Biochemist: Which surface of the target does this nanobody cover?

Structural biologist: A helical face and the neighboring strand of RelE, an addiction module toxin from Thermococcus. All structures and outcomes here are computed, not measured.

Biochemist: The target sequence is: MSFRVIIGKNAEKGIRNLPPAHLNRFAELVEALKINPVPVESFDVKKMRGSDRAYRVRLGSYRVLYTVHWDEDTVVILKVEPRERAYR

The starting nanobody, our first parent sequence, is: QLQLVESGGGLVQAGGSMRLSCAASGFSIILVIGWHRQAPGKQRELVAKIYGGSTSYDDSVKGRFTISRDNTKNTVYLQMNSLKVEDTAVYYCAALGESGGTANWYWGQGTQVTVSS

Folding the sequences together gives this model.
């Protein structure tokens, strides 16, 4: 069974700002999510607190937030953003 | 609608040069775009790709082929120099991207490149 991966409108800006190495890794994540929506063997995935369907993936200094809609075999990428800044 | 259209192929003598073009239309975002080729009886193979501001090449074409992108025209080029008979193949433009929907690989119909000795 494969999943559709939808890139949400709020995620597009963040994807365009990714450095090349992270963009390549993000493309790999998209392909992995089509097969397994929780690809813990290949990516640093964690479930979001307080949500039944939301996950985050760490990509260096960035994170990818997504939801899994099991009843529709669909993953929606919600945001791609810098991780929380430490210091200052 | 998402579309990739290749052009520029044809017949060229060994040692010659050729430039392929790929016009991409309808994409909201492109994660990866590049060129693959398939010689008769062989598997399709990656030739060159662009992802962000970086490029990557198959070892067999390094130093001879250059991939580039014109962001104002959403067009990707493959400049092929010092062509060899073994470069003969159908060349396909391919992109991983989307327009408000599912992120998928999209493929052009291909353009024939024939290198004669």
């Amino acid at each position: 069974m494969s999943f559709r991966v939808i890139i949400g409108k709020n995620a597009e800006k963040g994807i365009r700002n990714l450095p090349p190495a992270h963009l390549n890794r993000f493309a790999e994540l998209v392909e992995a999510l089509k097969i397994n929506p929780v690809p813990v063997e290949s990516f640093d995935v964690k479930k979001m607190r307080g949500s039944d369907r939301a996950y985050r993936v760490r990509l260096g200094s960035y994170r990818v937030l997504y939801t899994v809609h099991w009843d529709e075999d669909t993953v929606v990428i919600l945001k791609v953003e810098p991780r929380e800044r430490a210091y200052r | 609608q998402l579309q990739l259209v290749e052009s520029g192929g044809g017949l060229v003598q060994a040692g010659g040069s050729m430039r392929l073009s790929c016009a991409a239309s309808g994409f909201s975002i492109i994660l990866v775009i590049g060129w693959h080729r398939q010689a008769p009886g062989k598997q399709r193979e990656l030739v060159a790709k662009i992802y962000g501001g970086s490029t990557s090449y198959d070892d067999s074409v390094k130093g001879r082929f250059t991939i580039s992108r014109d962001n104002t025209k959403n067009t990707v080029y493959l400049q092929m120099n010092s062509l060899k008979v073994e470069d003969t193949a159908v060349y396909y433009c391919a992109a991983l991207g989307e327009s408000g929907g599912t992120a998928n690989w999209y493929w052009g119909q291909g353009t024939q490149v024939t290198v004669s000795s």

Numbering runs sequentially along each chain, without an antibody scheme. Is G101D, in the binder's CDR3, a good idea for binding?

Structural biologist: A bad idea; predicted binding drops sharply. The glycine grazes target V5, I6 and I7, and with aspartate the binder cannot be placed reliably. There may be little room beside that strand.

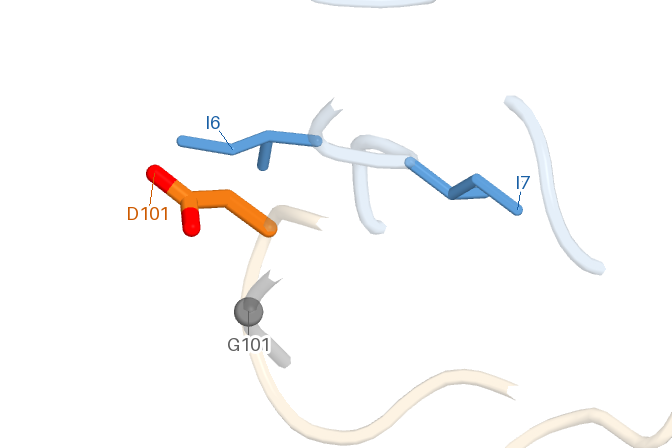
G101D laid onto the parent's pose near target I6 and I7, with the old side chain gray, the new one orange and target residues blue. The close-ups each come from a single predicted structure, whose polar contacts are dashed; the text counts only contacts that most of the models share.

Biochemist: Would N104Y bind better or worse than the parent sequence?

Structural biologist: Far worse, by prediction. This CDR3 asparagine hydrogen-bonds to target K34. Tyrosine leaves no dependable pose, perhaps because its ring is too bulky there.

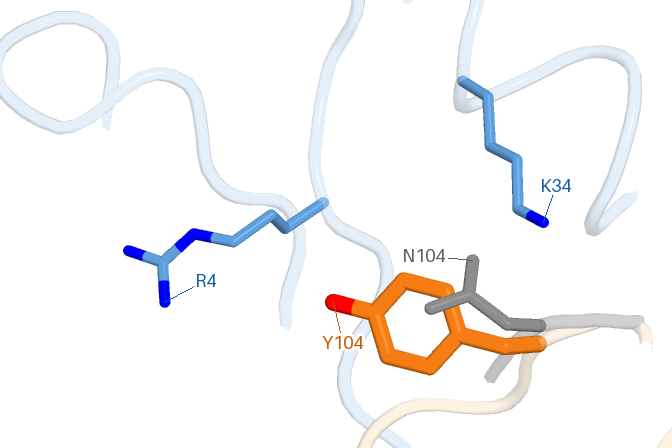
N104Y laid onto the parent's pose, with target R4 and K34.

Biochemist: Is binding preserved, improved or reduced after V32Y?

Structural biologist: Greatly reduced in the model. The CDR1 valine only brushes target A27, yet tyrosine makes the docking uncertain, possibly through crowding.

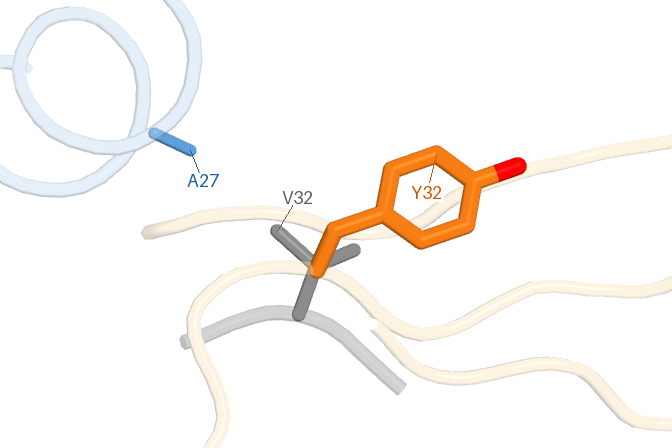
V32Y beside target A27.

Biochemist: Is Y51T, in CDR2, a good idea?

Structural biologist: Yes, predicted affinity rises. Tyrosine rests against target P20 and N24, while threonine keeps only N24. Elsewhere, binder S28 gains a hydrogen bond to target R16, binder L31 reaches target V30, and binder L96 trades target A27 for E31, although binder S54 loses target P20. The smaller residue may let the interface resettle. This becomes the parent sequence.

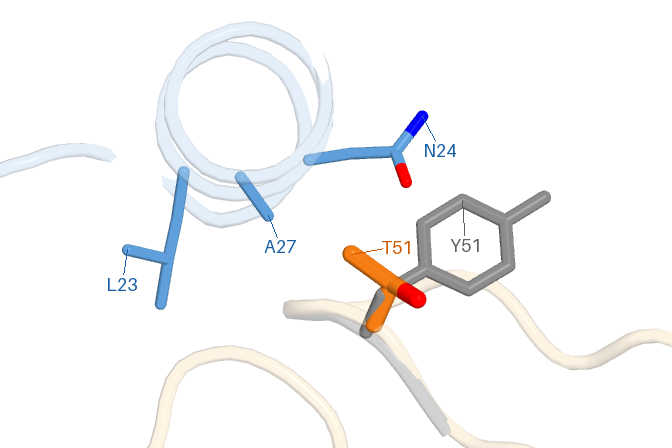
Y51T with the old binder laid onto the new pose, near target L23, N24 and A27.

Biochemist: Would S28T bind better or worse than that parent?

Structural biologist: Worse, as modelled. The CDR1 serine hydrogen-bonds to target E12 and R16, with a backbone bond to R16 too. Threonine hardly reaches either, and binder A103 loses its packing against target I7. The added methyl probably disturbs the bonding geometry.

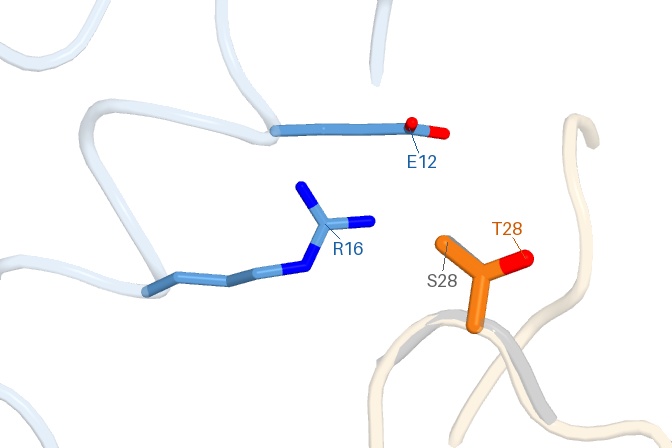
S28T with target E12 and R16.

Biochemist: What happens to binding after W105R?

Structural biologist: It is predicted to fall steeply. The CDR3 tryptophan only skims target E31, and arginine gives no trustworthy pose despite its complementary charge. That light contact doesn't explain the loss.

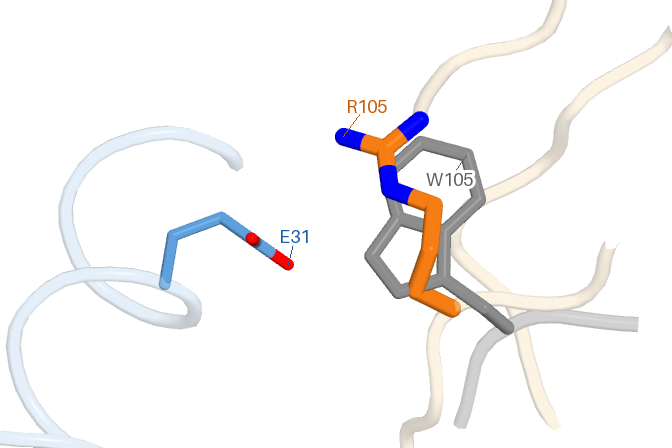
W105R beside target E31.

Biochemist: Good idea or bad: G101A?

Structural biologist: Bad; computed binding drops a long way. In the current parent, this glycine makes a backbone-to-backbone hydrogen bond with target I7. Alanine loses it and merely grazes I6 and I7, suggesting that even a methyl holds the backbones apart.

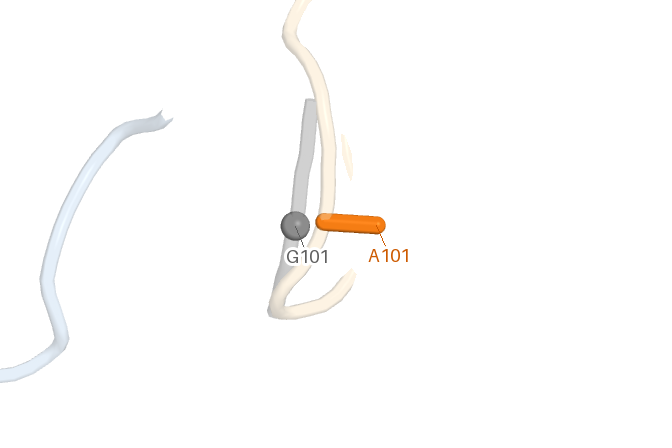
Close-up of G101A.

Biochemist: And would G101V do better or worse than the parent?

Structural biologist: Far worse in the prediction. Valine also loses the bond to target I7, just brushing V5 and I6. Binder T51 and L96 pick up target L23 and A27 respectively, but the contacts gained with Y51T disappear. Glycine's lack of a side chain seems to matter.

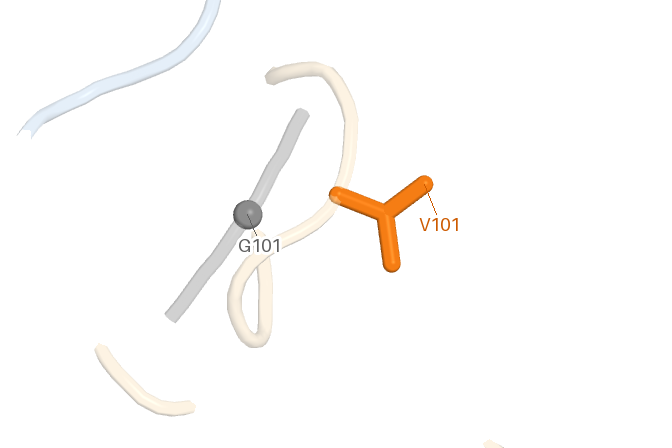
Close-up of G101V.

Biochemist: Does I29A preserve, improve or reduce binding?

Structural biologist: It greatly reduces expected binding. The CDR1 isoleucine nestles against target E12, I15 and R16, while the alanine variant finds no convincing placement. Alanine is probably too short to cover that patch.

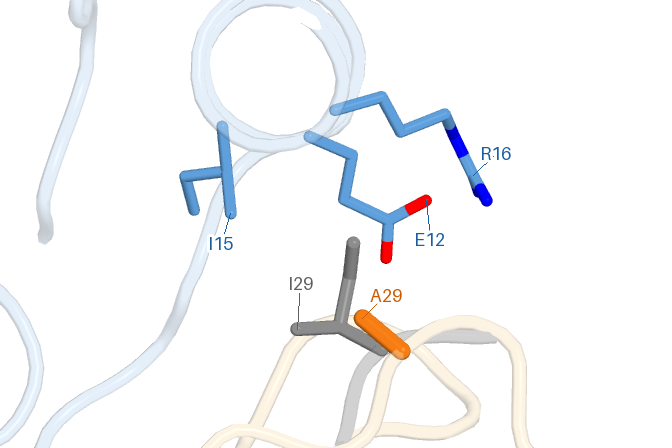
I29A laid onto the parent's pose, with target E12, I15 and R16.

Biochemist: Is I29N a good swap?

Structural biologist: No, predicted binding falls heavily, again without a reliable pose. Asparagine is nearer isoleucine's size but polar. Together, these steps suggest that target I15 and the carbon stems of E12 and R16 need nonpolar bulk against them.

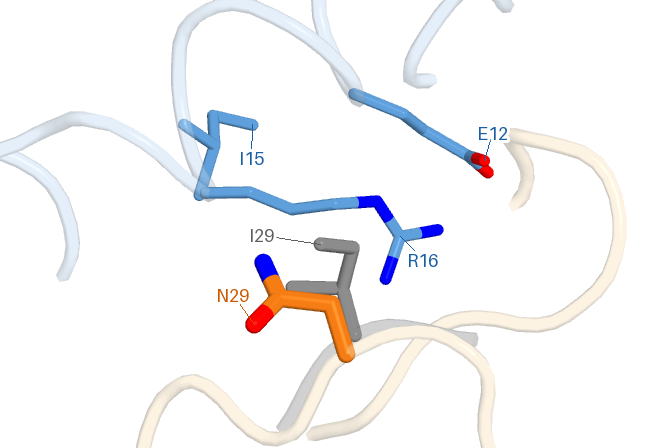
I29N laid onto the parent's pose, with target E12, I15 and R16.

Biochemist: Better or worse with L31R?

Structural biologist: Much worse, as computed. This CDR1 leucine lies against target F26 and V30. Arginine leaves the docking unresolved, plausibly because it brings charge into a hydrophobic patch.

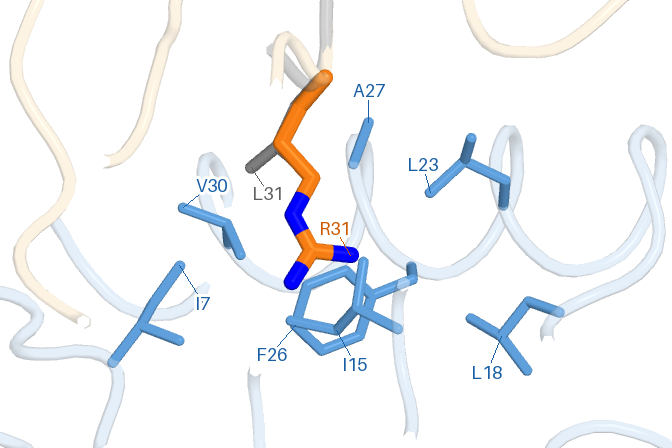
L31R laid onto the parent's pose, amid target residues including F26, A27 and V30.

Biochemist: How does V32Y affect binding now that the parent carries T51?

Structural biologist: Predicted binding is again greatly reduced. Valine's light touch on target A27 gives way to an uncertain pose, so Y51T apparently makes no room for this ring.

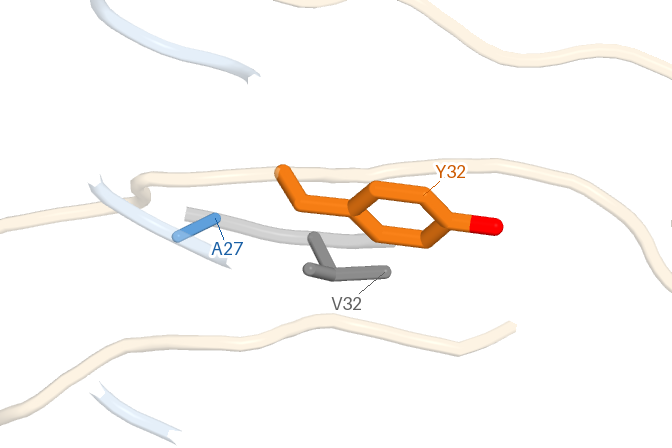
V32Y near target A27.

Biochemist: Is N104E a good idea or a bad one?

Structural biologist: Neither, really; modelled binding holds steady. In this parent, asparagine scarcely meets target K34, whereas glutamate forms a salt bridge with it. The cost of taking water away from the charges may cancel the gain. The parent keeps N104.

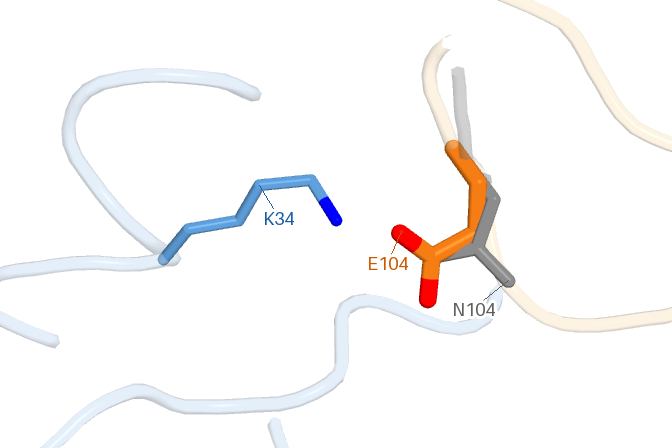
N104E beside target K34.

Biochemist: Would S54I bind better or worse?

Structural biologist: Better, by prediction. The CDR2 serine makes only glancing contact with target N24, while isoleucine packs against it. Even a polar residue offers surface that a larger side chain can cover, which may explain the gain. S54I joins Y51T in the parent sequence.

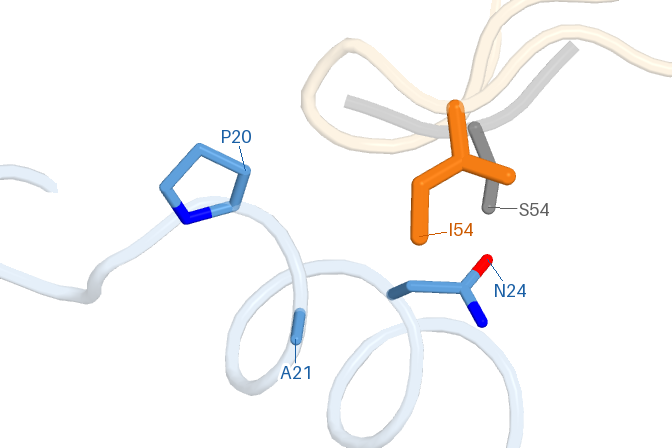
S54I with target P20, A21 and N24.

Biochemist: Is binding preserved, improved or reduced with G52Y?

Structural biologist: Sharply reduced in the model. The CDR2 glycine skims target P20 and L23, and tyrosine presses against both. Those added contacts don't explain the drop, though the loop may depend on glycine's flexibility.

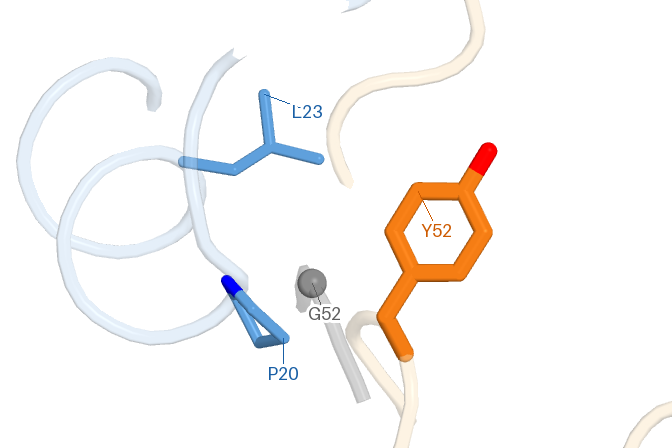
G52Y with target P20 and L23.

Biochemist: What about I54D, good or bad?

Structural biologist: Bad; expected affinity plunges. Aspartate replaces the packing against target N24 with a hydrogen bond, which probably cannot repay the lost nonpolar contact and the cost of a charge there.

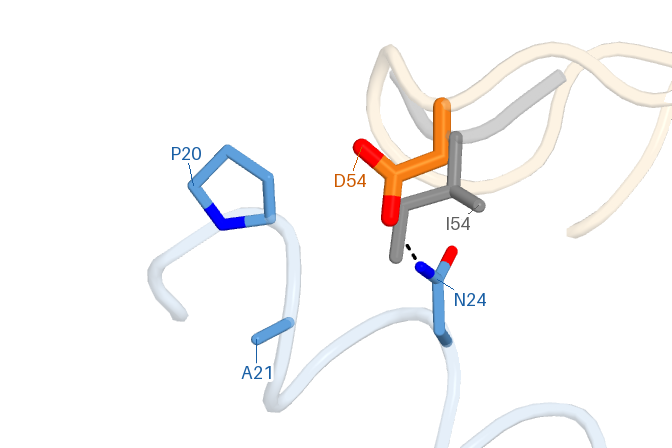
I54D with target P20, A21 and N24.

Biochemist: How would L31H compare with the parent sequence?

Structural biologist: Far worse, as predicted. Leucine sits against target F26 and V30, and histidine yields no credible placement. As with arginine, a polar group seems to suit this patch poorly.

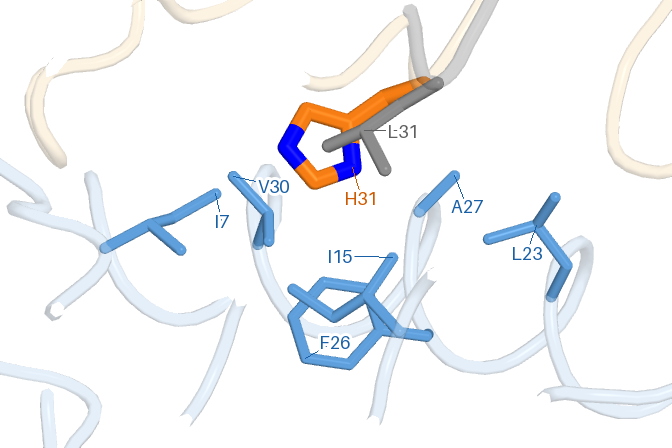
L31H laid onto the parent's pose, amid target residues including F26, A27 and V30.

Biochemist: What does T51L do to binding?

Structural biologist: It reduces computed binding severely. Threonine fits against target N24, while leucine leaves the pose in doubt. Since tyrosine also trails threonine, this position may prefer something small and polar.

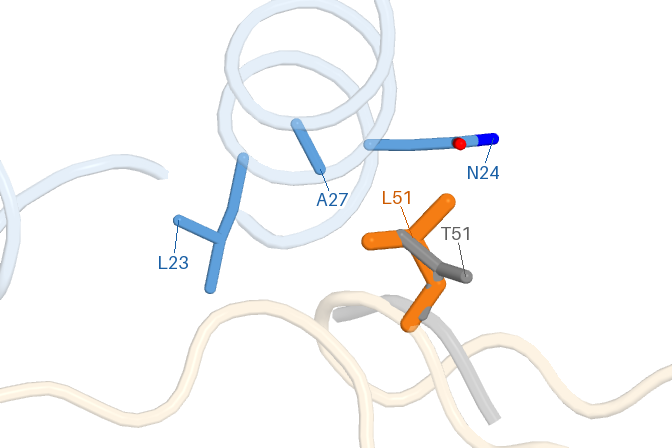
T51L with target L23, N24 and A27.

Biochemist: Is E98I, in CDR3, a good idea or a bad one?

Structural biologist: Good; predicted affinity rises. Glutamate leans on target I7 but sits near the like charge of target E12. Isoleucine keeps the I7 contact and presumably relieves the repulsion, although binder L31 loses target V30. The swap is carried forward.

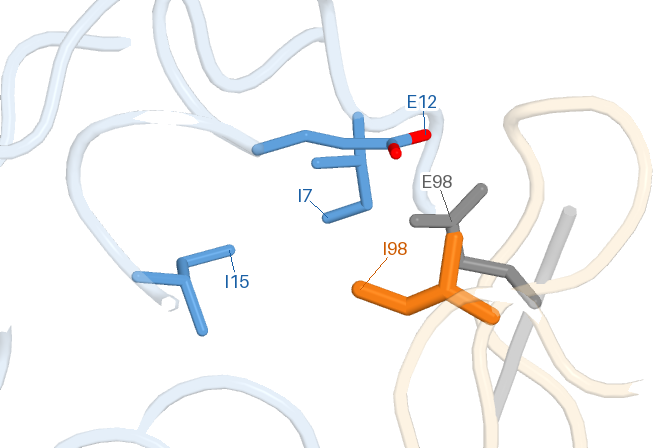
E98I with target I7, E12 and I15.

Biochemist: Which design comes out best overall?

Structural biologist: Y51T+S54I+E98I, which is predicted to bind far better than the start and has a confidently modelled interface. Its sequence is: QLQLVESGGGLVQAGGSMRLSCAASGFSIILVIGWHRQAPGKQRELVAKITGGITSYDDSVKGRFTISRDNTKNTVYLQMNSLKVEDTAVYYCAALGISGGTANWYWGQGTQVTVSS

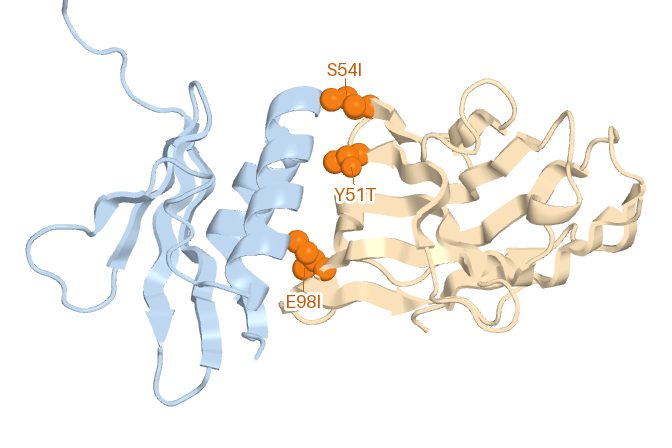
The whole final complex, with the target pale blue, the binder pale orange and the side chains changed by Y51T+S54I+E98I as orange spheres.

Biochemist: So what does this target want from a binder?

Structural biologist: In CDR1, the predictions favor serine at 28 to hydrogen-bond with target E12 and R16, and hydrophobic I29 and L31 against target I15 and F26. In CDR2, they favor a compact threonine at 51, hydrogen-bonded to target N24 in the final model, and a nonpolar isoleucine at 54 over target A21 and N24.

In CDR3, binder G101 and A103 pair backbone to backbone with target I7 and V5, and an uncharged I98 covers target I7. Binder W105 now bonds to target E31, while binder position 104 accepts asparagine or glutamate beside target K34.

On the binder, the predictions argue against replacing G101, shrinking I29, making 29 or 31 polar, or placing negative charge at 54 or 98. They also disfavor threonine at 28, bulky residues at 51, tyrosine at 32, 52 or 104, and arginine at 105.